The target is an immunoglobulin-like domain-containing protein from Priestia koreensis. Its site consists of several strands and their flanking loops. A 64-residue minibinder pairs its second strand with one of these strands and rests two helices against the neighbouring surface.

Target sequence: MHKLKLFFGLSIICVAMLTGCQQSANGRLDEKSDQQSIPSSMDNVSIKMKKSIYSVSSDHIGVTIKNNSNEVIIANNQAHFEQNIKGTWYNVPLEEPKKQTAEGHILPPKSSNDQQYSFKYVKTSLTAGKYRVVFSYAYDNKKYKVAAPFKLVK

Starting binder: MRRRRYRVHVEITRDNPDAPATIKLLPDGFPGDTLLDLDAPVIADAVATLDGNTARKDFDIDTD

Co-folded model of the target and the binder:
Amino acid sequence: MHKLKLFFGLSIICVAMLTGCQQSANGRLDEKSDQQSIPSSMDNVSIKMKKSIYSVSSDHIGVTIKNNSNEVIIANNQAHFEQNIKGTWYNVPLEEPKKQTAEGHILPPKSSNDQQYSFKYVKTSLTAGKYRVVFSYAYDNKKYKVAAPFKLVK
Amino acid sequence: MRRRRYRVHVEITRDNPDAPATIKLLPDGFPGDTLLDLDAPVIADAVATLDGNTARKDFDIDTD
Repeated sequence: MHKLKLFFGLSIICVAMLTGCQQSANGRLDEKSDQQSIPSSMDNVSIKMKKSIYSVSSDHIGVTIKNNSNEVIIANNQAHFEQNIKGTWYNVPLEEPKKQTAEGHILPPKSSNDQQYSFKYVKTSLTAGKYRVVFSYAYDNKKYKVAAPFKLVK
Repeated sequence: MRRRRYRVHVEITRDNPDAPATIKLLPDGFPGDTLLDLDAPVIADAVATLDGNTARKDFDIDTD
């Protein structure tokens, strides 16, 4: 029994995690990714693009995410995008979601799950180039990333 | 940095026994990465005990 029922109301303000700690400095694509090398496959989780090429005017991209483990994995409905510029990966800035619901899917053990990720909250105009979508998940109380590359074309 | 403990309301729903369950934190405003801070065994147990057909669980949980 690991659930703790606290009598504290919803007055607990969740602002600690909602503080816009990341003010885009002075350029949107000058923030390098914290992790340059991200695999597309781990023992527990893999990600693959449904298509490798999308238009710069596309509303979303599609992926297949496999849970290869014996554990439930929680998938966020939001993803992170990065662009490769001259061999270096940079964060694609997202609009800060003040009123979004934290929503996701539960990936059953040994399952394959199709997901779509929207460009709706990207703050900048998307340009043609080399991109990757970064999927973050938790397994065995540790956090991991997998990423899948794609291209945007005119 | 020391994490602040929160109380979050978790809503888990499944439209039918064959559908993947969805999970939502309430109220609005949590960053999506908060889902990754949930105790996965607690979530797995909640999913396993869903009442099969059009199941919903609502409960409060502290984040670690």

Residues numbered up to 64 here belong to the binder, and higher numbers to the target. All structures and changes in binding are computed, with none measured experimentally.

## Round 1

Arg7Phe changes a residue with no steady target contact, and Thr22Asp a strand residue lying against target His105. The pair scores below the starting design, which remains the reference. Asp22 hydrogen-bonds to His105, but the binder shifts and its loop loses hydrogen bonds to Gln100 and Thr101, possibly outweighing the gain.

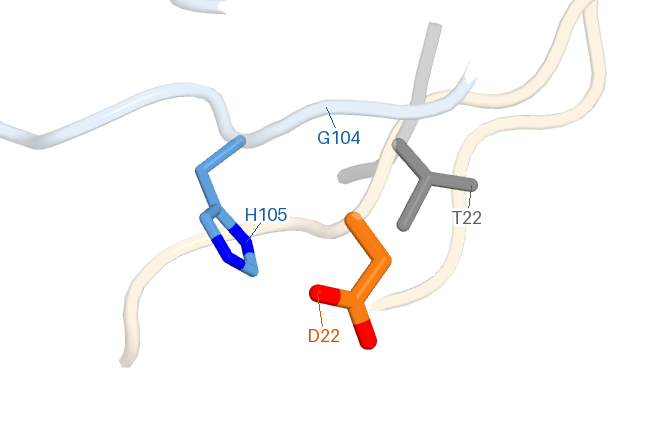
Thr22Asp beside Gly104 and His105, with the old side chain gray, the new one orange and target residues blue. In every panel, a dashed line is a polar contact in that particular model; the text follows the consensus of the predictions, so the two can differ.

## Round 2

Ala21Gly removes a methyl group touching Ile106, while Leu36Ile reshapes a helix residue touching Ser136 and Tyr137. Together they are predicted to weaken binding. Gly21 keeps only its backbone hydrogen bond, Ile36 loses both contacts, and the binder shifts. Poorer packing is the likely cause.

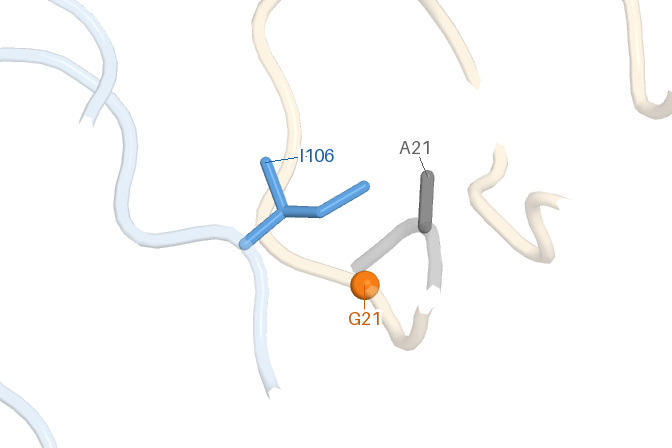
Ala21Gly beside target Ile106.

## Round 3

Gly32Pro, Asp33Glu and Ala40Tyr alter the helices. Gly32 makes a backbone hydrogen bond to Asn76, Asp33 grazes Asn76, and Ala40 has no lasting contact. This design is superior by the score and becomes the reference.

Tyr40 lies against Val72, Ile74 and Tyr139 through Asn141, hydrogen-bonding to the Val72 backbone and, through its own backbone, to Asn141. Pro32 meets Asn76 and Gln78, while Glu33 stays peripheral. Tyrosine's broad ring and polar tip plausibly suit this mixed surface, though its share of the gain is not isolated.

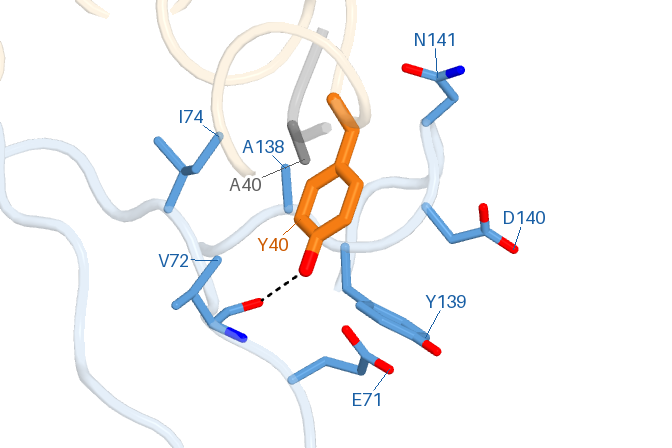
Ala40Tyr among target Val72, Ile74, Tyr139 and Asn141.

## Round 4

Leu35Val and Leu36Phe change the first helix, where Leu35 touches Asn76, Ala102 and Glu103, and Leu36 touches Ala75, Ser136 through Ala138, and Lys143. A large drop in affinity is expected. Val35 trades Glu103 for Ile74, Phe36 adds Asn76, and binder Pro20 leaves Leu107 and Pro108. Valine's shorter reach and poor helix propensity may contribute.

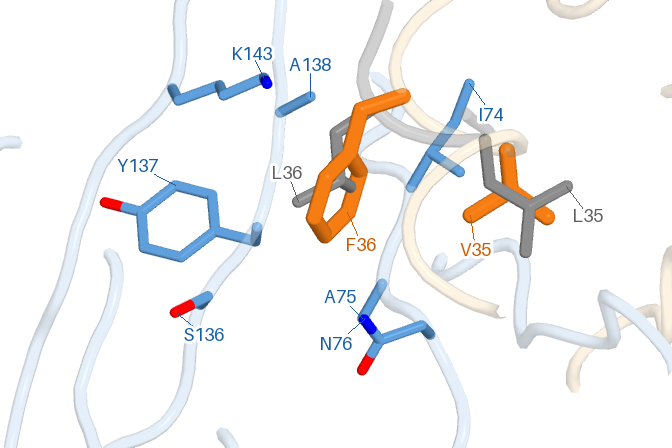
Leu35Val and Leu36Phe near target Ile74, Asn76 and Tyr137.

## Round 5

Leu36Phe, at the same patch, now accompanies Leu25Ile, where leucine touches and backbone-pairs with Ala102. The result is inferior by the score. Ile25 preserves both interactions. Phe36 exchanges Ala75 and Ser136 for Ile74 and Asn76, and the salt bridge from binder Asp37 to Lys143 disappears, suggesting that the ring disturbs its neighbours in this combination.

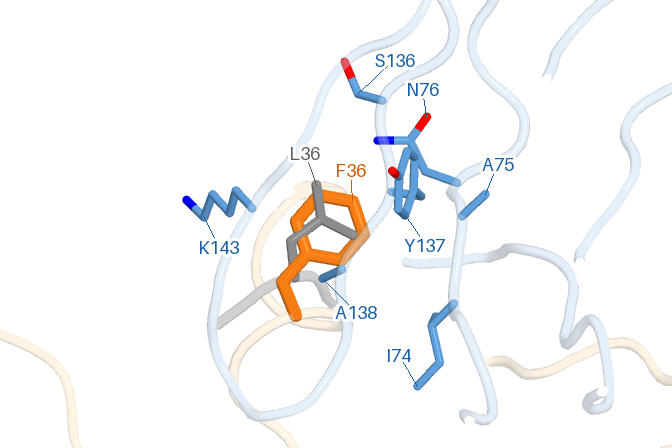
Leu36Phe near target Ile74, Tyr137 and Lys143.

## Round 6

Pro31Thr replaces a loop residue skimming Gln100 and Ala102, and Asp51Glu one without steady contact. These substitutions are expected to hurt. Neither position gains a partner, while binder Phe30 adds a backbone hydrogen bond to Ala102 and Pro20 loses Pro108. The contacts offer no clear explanation.

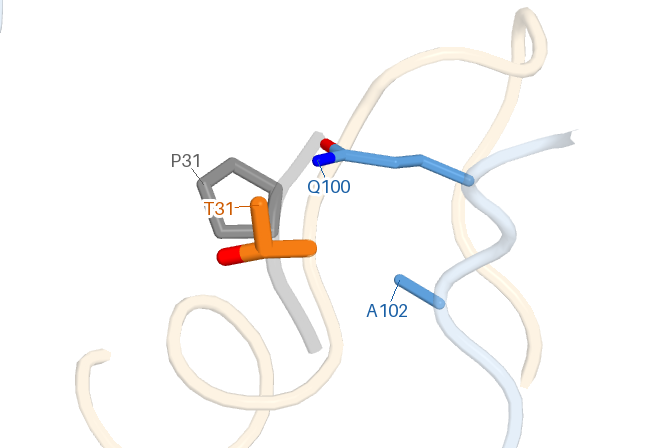
Pro31Thr near target Gln100 and Ala102.

## Round 7

Leu25Ile, opposite Ala102, is paired with Leu50Met, at a loop position with no regular target partner. The pair is predicted to strengthen binding, and both enter the reference. Ile25 keeps leucine's contacts, Met50 gains none, and binder Asp39 forms a hydrogen bond to Asn141. Isoleucine's preference for strands might steady the pairing, but the contacts do not settle the cause.

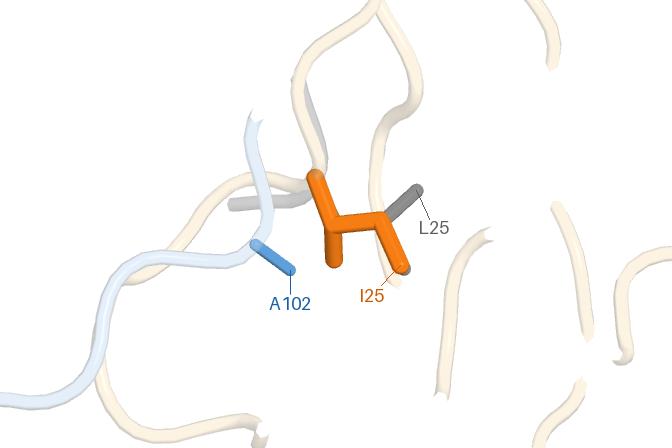
Leu25Ile beside target Ala102.

## Round 8

Ala21Arg changes the backbone partner of Ile106, and Tyr40Pro replaces the ring between Val72 and Asn141. The variant scores below the reference. Arg21 adds packing against Ile106, but Pro40 only brushes Glu71 and Val72. Losing tyrosine's packing and hydrogen bonds is the probable cost.

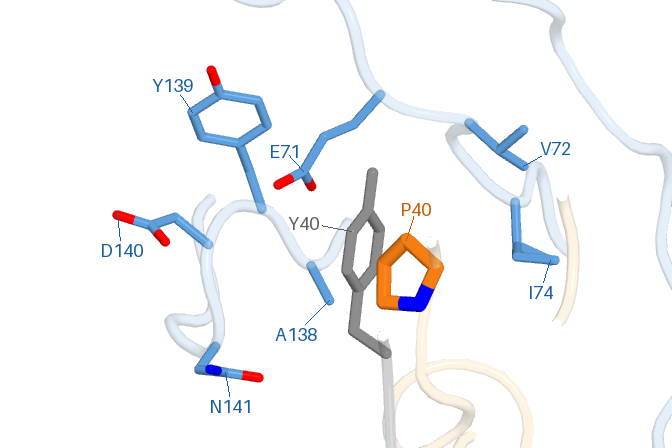
Tyr40Pro near target Glu71, Val72 and Asn141.

## Round 9

Asp18Gly alters a loop residue that hardly reaches Pro108, and Ile43Val shortens a helix residue resting on Ile74. Predicted binding is essentially unchanged, and neither is kept. Gly18 stays marginal and Val43 still meets Ile74, so a slightly smaller hydrophobic group seems sufficient.

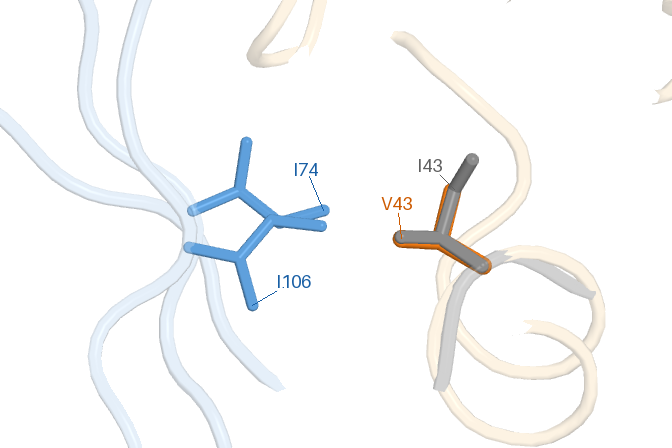
Ile43Val near target Ile74 and Ile106.

## Round 10

Lys24Arg joins Pro31Thr. Lys24 lightly touches Ala102 and Glu103, as Pro31 does Gln100 and Ala102. The design scores about level with the reference, which stands. Arg24 settles against Glu103, Phe30 backbone-pairs with Ala102, and Glu33 forms a salt bridge with Lys143. Such polar contacts may do little more than replace interactions with water.

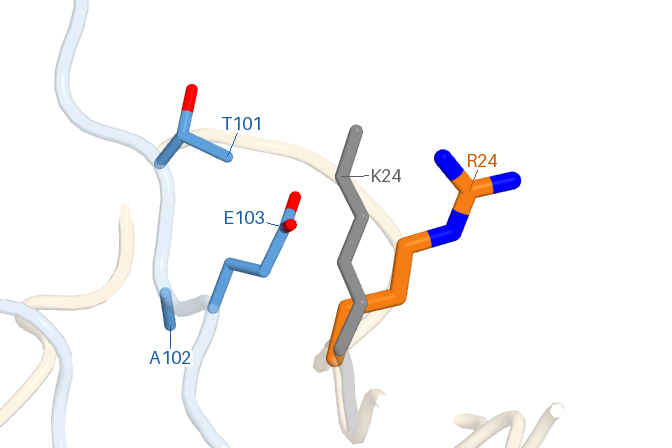
Lys24Arg beside target Thr101, Ala102 and Glu103.

## Round 11

The substitutions are Ala21Leu, Pro32Ile and Leu35Val. Ala21 pairs with Ile106, Pro32 touches Asn76 and Gln78, and Leu35 touches Asn76, Ala102 and Glu103. The set is expected to reduce affinity. Leu21 adds packing against Ile106, but positions 32 and 35 both lose Asn76, and Tyr40 loses Ile74. The helices are probably less well seated.

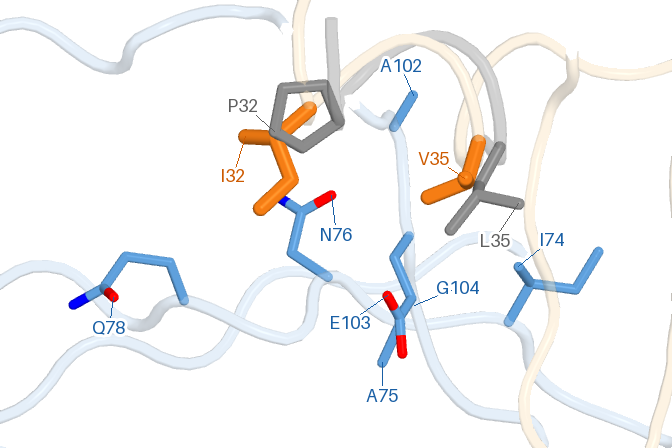
Leu35Val and Pro32Ile near target Asn76, Gln78 and Glu103.

## Round 12

Leu36Phe is combined with Ile43Val. Both old residues touch Ile74, and Leu36 also covers Ala75, Ser136 through Ala138, and Lys143. Little change in affinity is predicted, so the reference stays. Phe36 trades Ile74 for Asn76, while Val43 retains Ile74. The Asp37 salt bridge survives, unlike in round 5, and the ring appears tolerable in this setting.

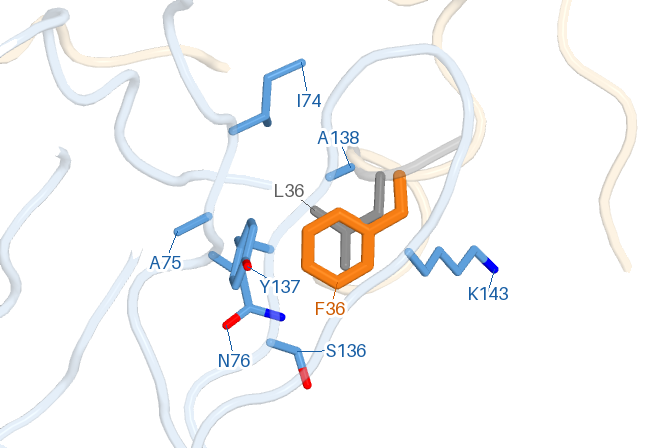
Leu36Phe among target Asn76, Ser136, Tyr137 and Lys143.

## Round 13

Ala21His enlarges the backbone partner of Ile106, while Val47Ala trims a helix residue touching it. The design scores far below the reference. Both new side chains contact Ile106, but Pro20 loses Pro108, Leu36 loses Ile74, and Asp39 loses its bond to Asn141. Adding polar bulk while removing hydrophobic support may distort the fit around Ile106.

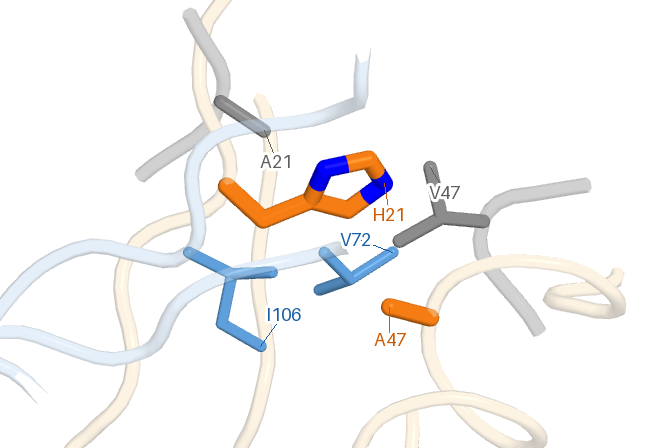
Ala21His and Val47Ala near target Val72 and Ile106.

## Round 14

Lys24Arg, Glu33Gly and Ile43Met come together. Lys24 grazes Ala102 and Glu103, Glu33 grazes Asn76, and Ile43 rests on Ile74. Binding is predicted to weaken greatly. Arg24 meets Glu103 and Met43 adds Ile106, but Tyr40 loses Ile74. Since Arg24 is tolerated in round 10, likelier causes are glycine loosening the helix or methionine crowding the tyrosine.

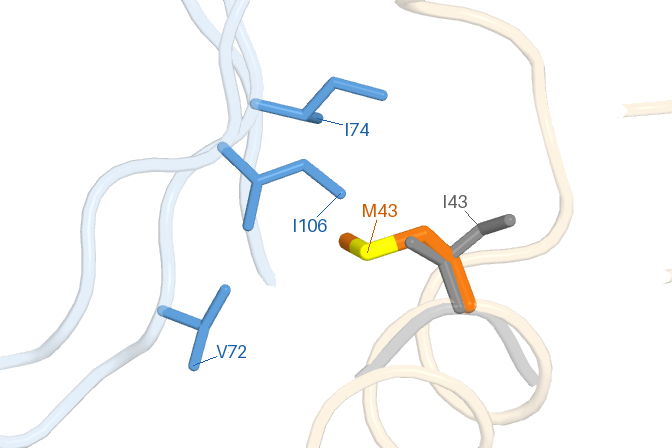
Ile43Met near target Val72, Ile74 and Ile106.

## Round 15

Lys24Val changes the light contact with Ala102 and Glu103, and Tyr40Val replaces the ring spanning Val72 and Asn141. The pair is inferior by the score. Val24 meets Glu103. Val40 keeps Ile74, Ala138 and the backbone bond to Asn141 but loses Val72, Tyr139 and Asp140, suggesting that a small hydrophobic residue covers too little of this patch.

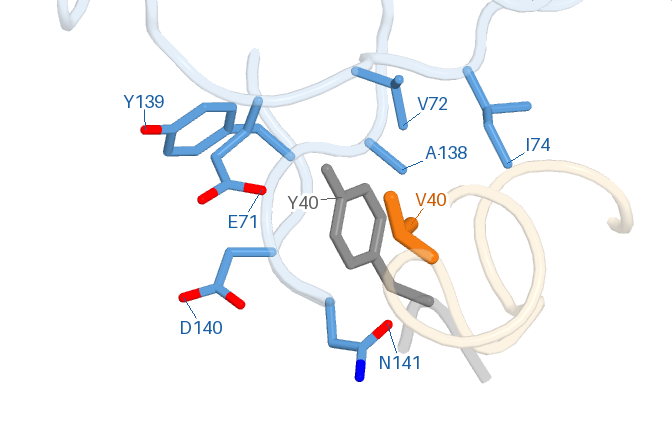
Tyr40Val among target Val72, Ile74, Ala138 and Asn141.

## Round 16

Ile25Val shortens the partner of Ala102, while Asp28Tyr and Phe30Leu change loop residues skimming the stretch around Gln100 and Thr101. The combination is expected to hurt. Val25 keeps its contacts, Tyr28 reaches Lys99 and Gln100, and Leu30 has no steady partner. Pro32 loses Asn76, and Leu35 trades Ala102 and Glu103 for Ile74, perhaps because the altered strand and loop support the helix less well.

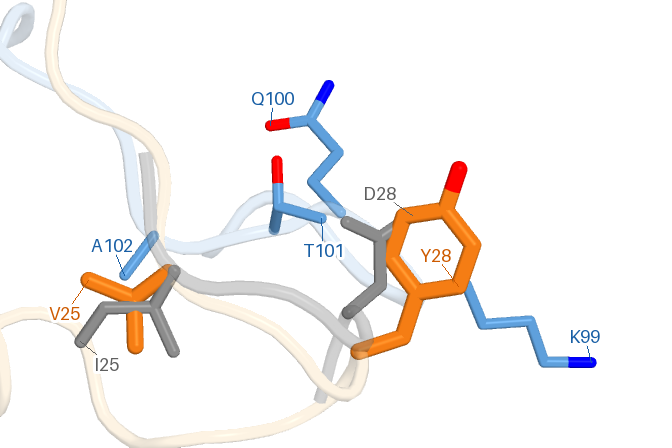
Asp28Tyr and Ile25Val along target Lys99 through Ala102.

## Round 17

Asp28Leu, Tyr40Asp and Pro41Asn are made together. Asp28 brushes Gln100 and Thr101, Tyr40 spans Val72 and Asn141, and Pro41 just reaches Asn141. The variant scores below the reference. Leu28 lies against Thr101, and Asn41 stays marginal. Asp40 keeps Ile74 and hydrogen-bonds to the Asp140 and Asn141 backbones, but loses Val72, Ala138 and Tyr139. The new bonds may not make up for the missing ring.

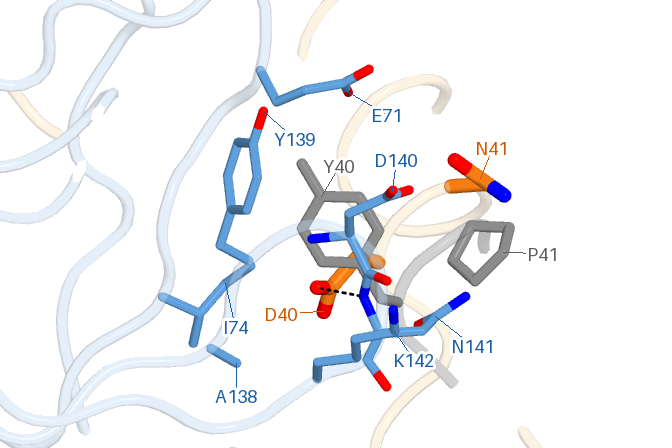
Tyr40Asp and Pro41Asn near target Ile74, Asp140 and Asn141.

## The design and its interface

The best design comes from round 7 and scores far above the start. It carries Leu25Ile, Gly32Pro, Asp33Glu, Ala40Tyr and Leu50Met.

Final binder: MRRRRYRVHVEITRDNPDAPATIKILPDGFPPETLLDLDYPVIADAVATMDGNTARKDFDIDTD

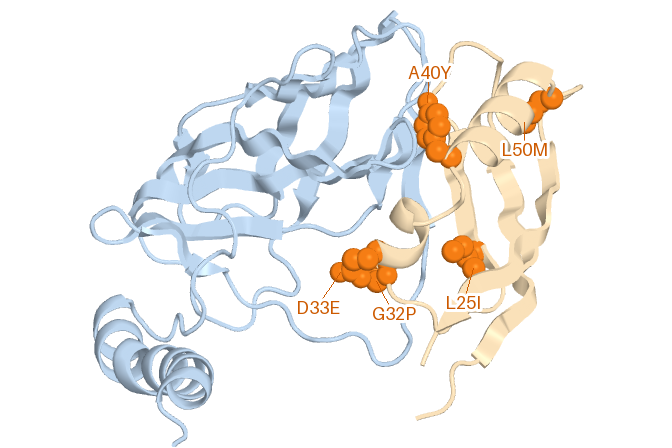
The final complex, with the target pale blue, the binder pale orange and side chains that differ from the start as orange spheres.

The predictions favor a binder strand whose positions 21, 23 and 25 pair with the backbone of target Ile106, Gly104 and Ala102, with alanine at 21 and isoleucine at the other two. In the first helix they favor Pro32 and Leu35 against Asn76, a hydrophobic residue such as leucine at 36 against Ser136 through Ala138, and acidic Asp37 opposite Lys143. In the second they favor tyrosine at 40, combining broad packing with hydrogen bonding, and branched hydrophobic residues at 43 and 47 over Ile74 and Ile106.

They disfavor designs that replace Tyr40 or Ala21, shorten Leu35 or Val47, or combine Gly33 with Met43, although each of these substitutions is tested only alongside others. Extra contacts from positions 22, 24 and 28 bring no predicted advantage in the combinations tried, so preserving the strand pairing and helix packing appears to matter more.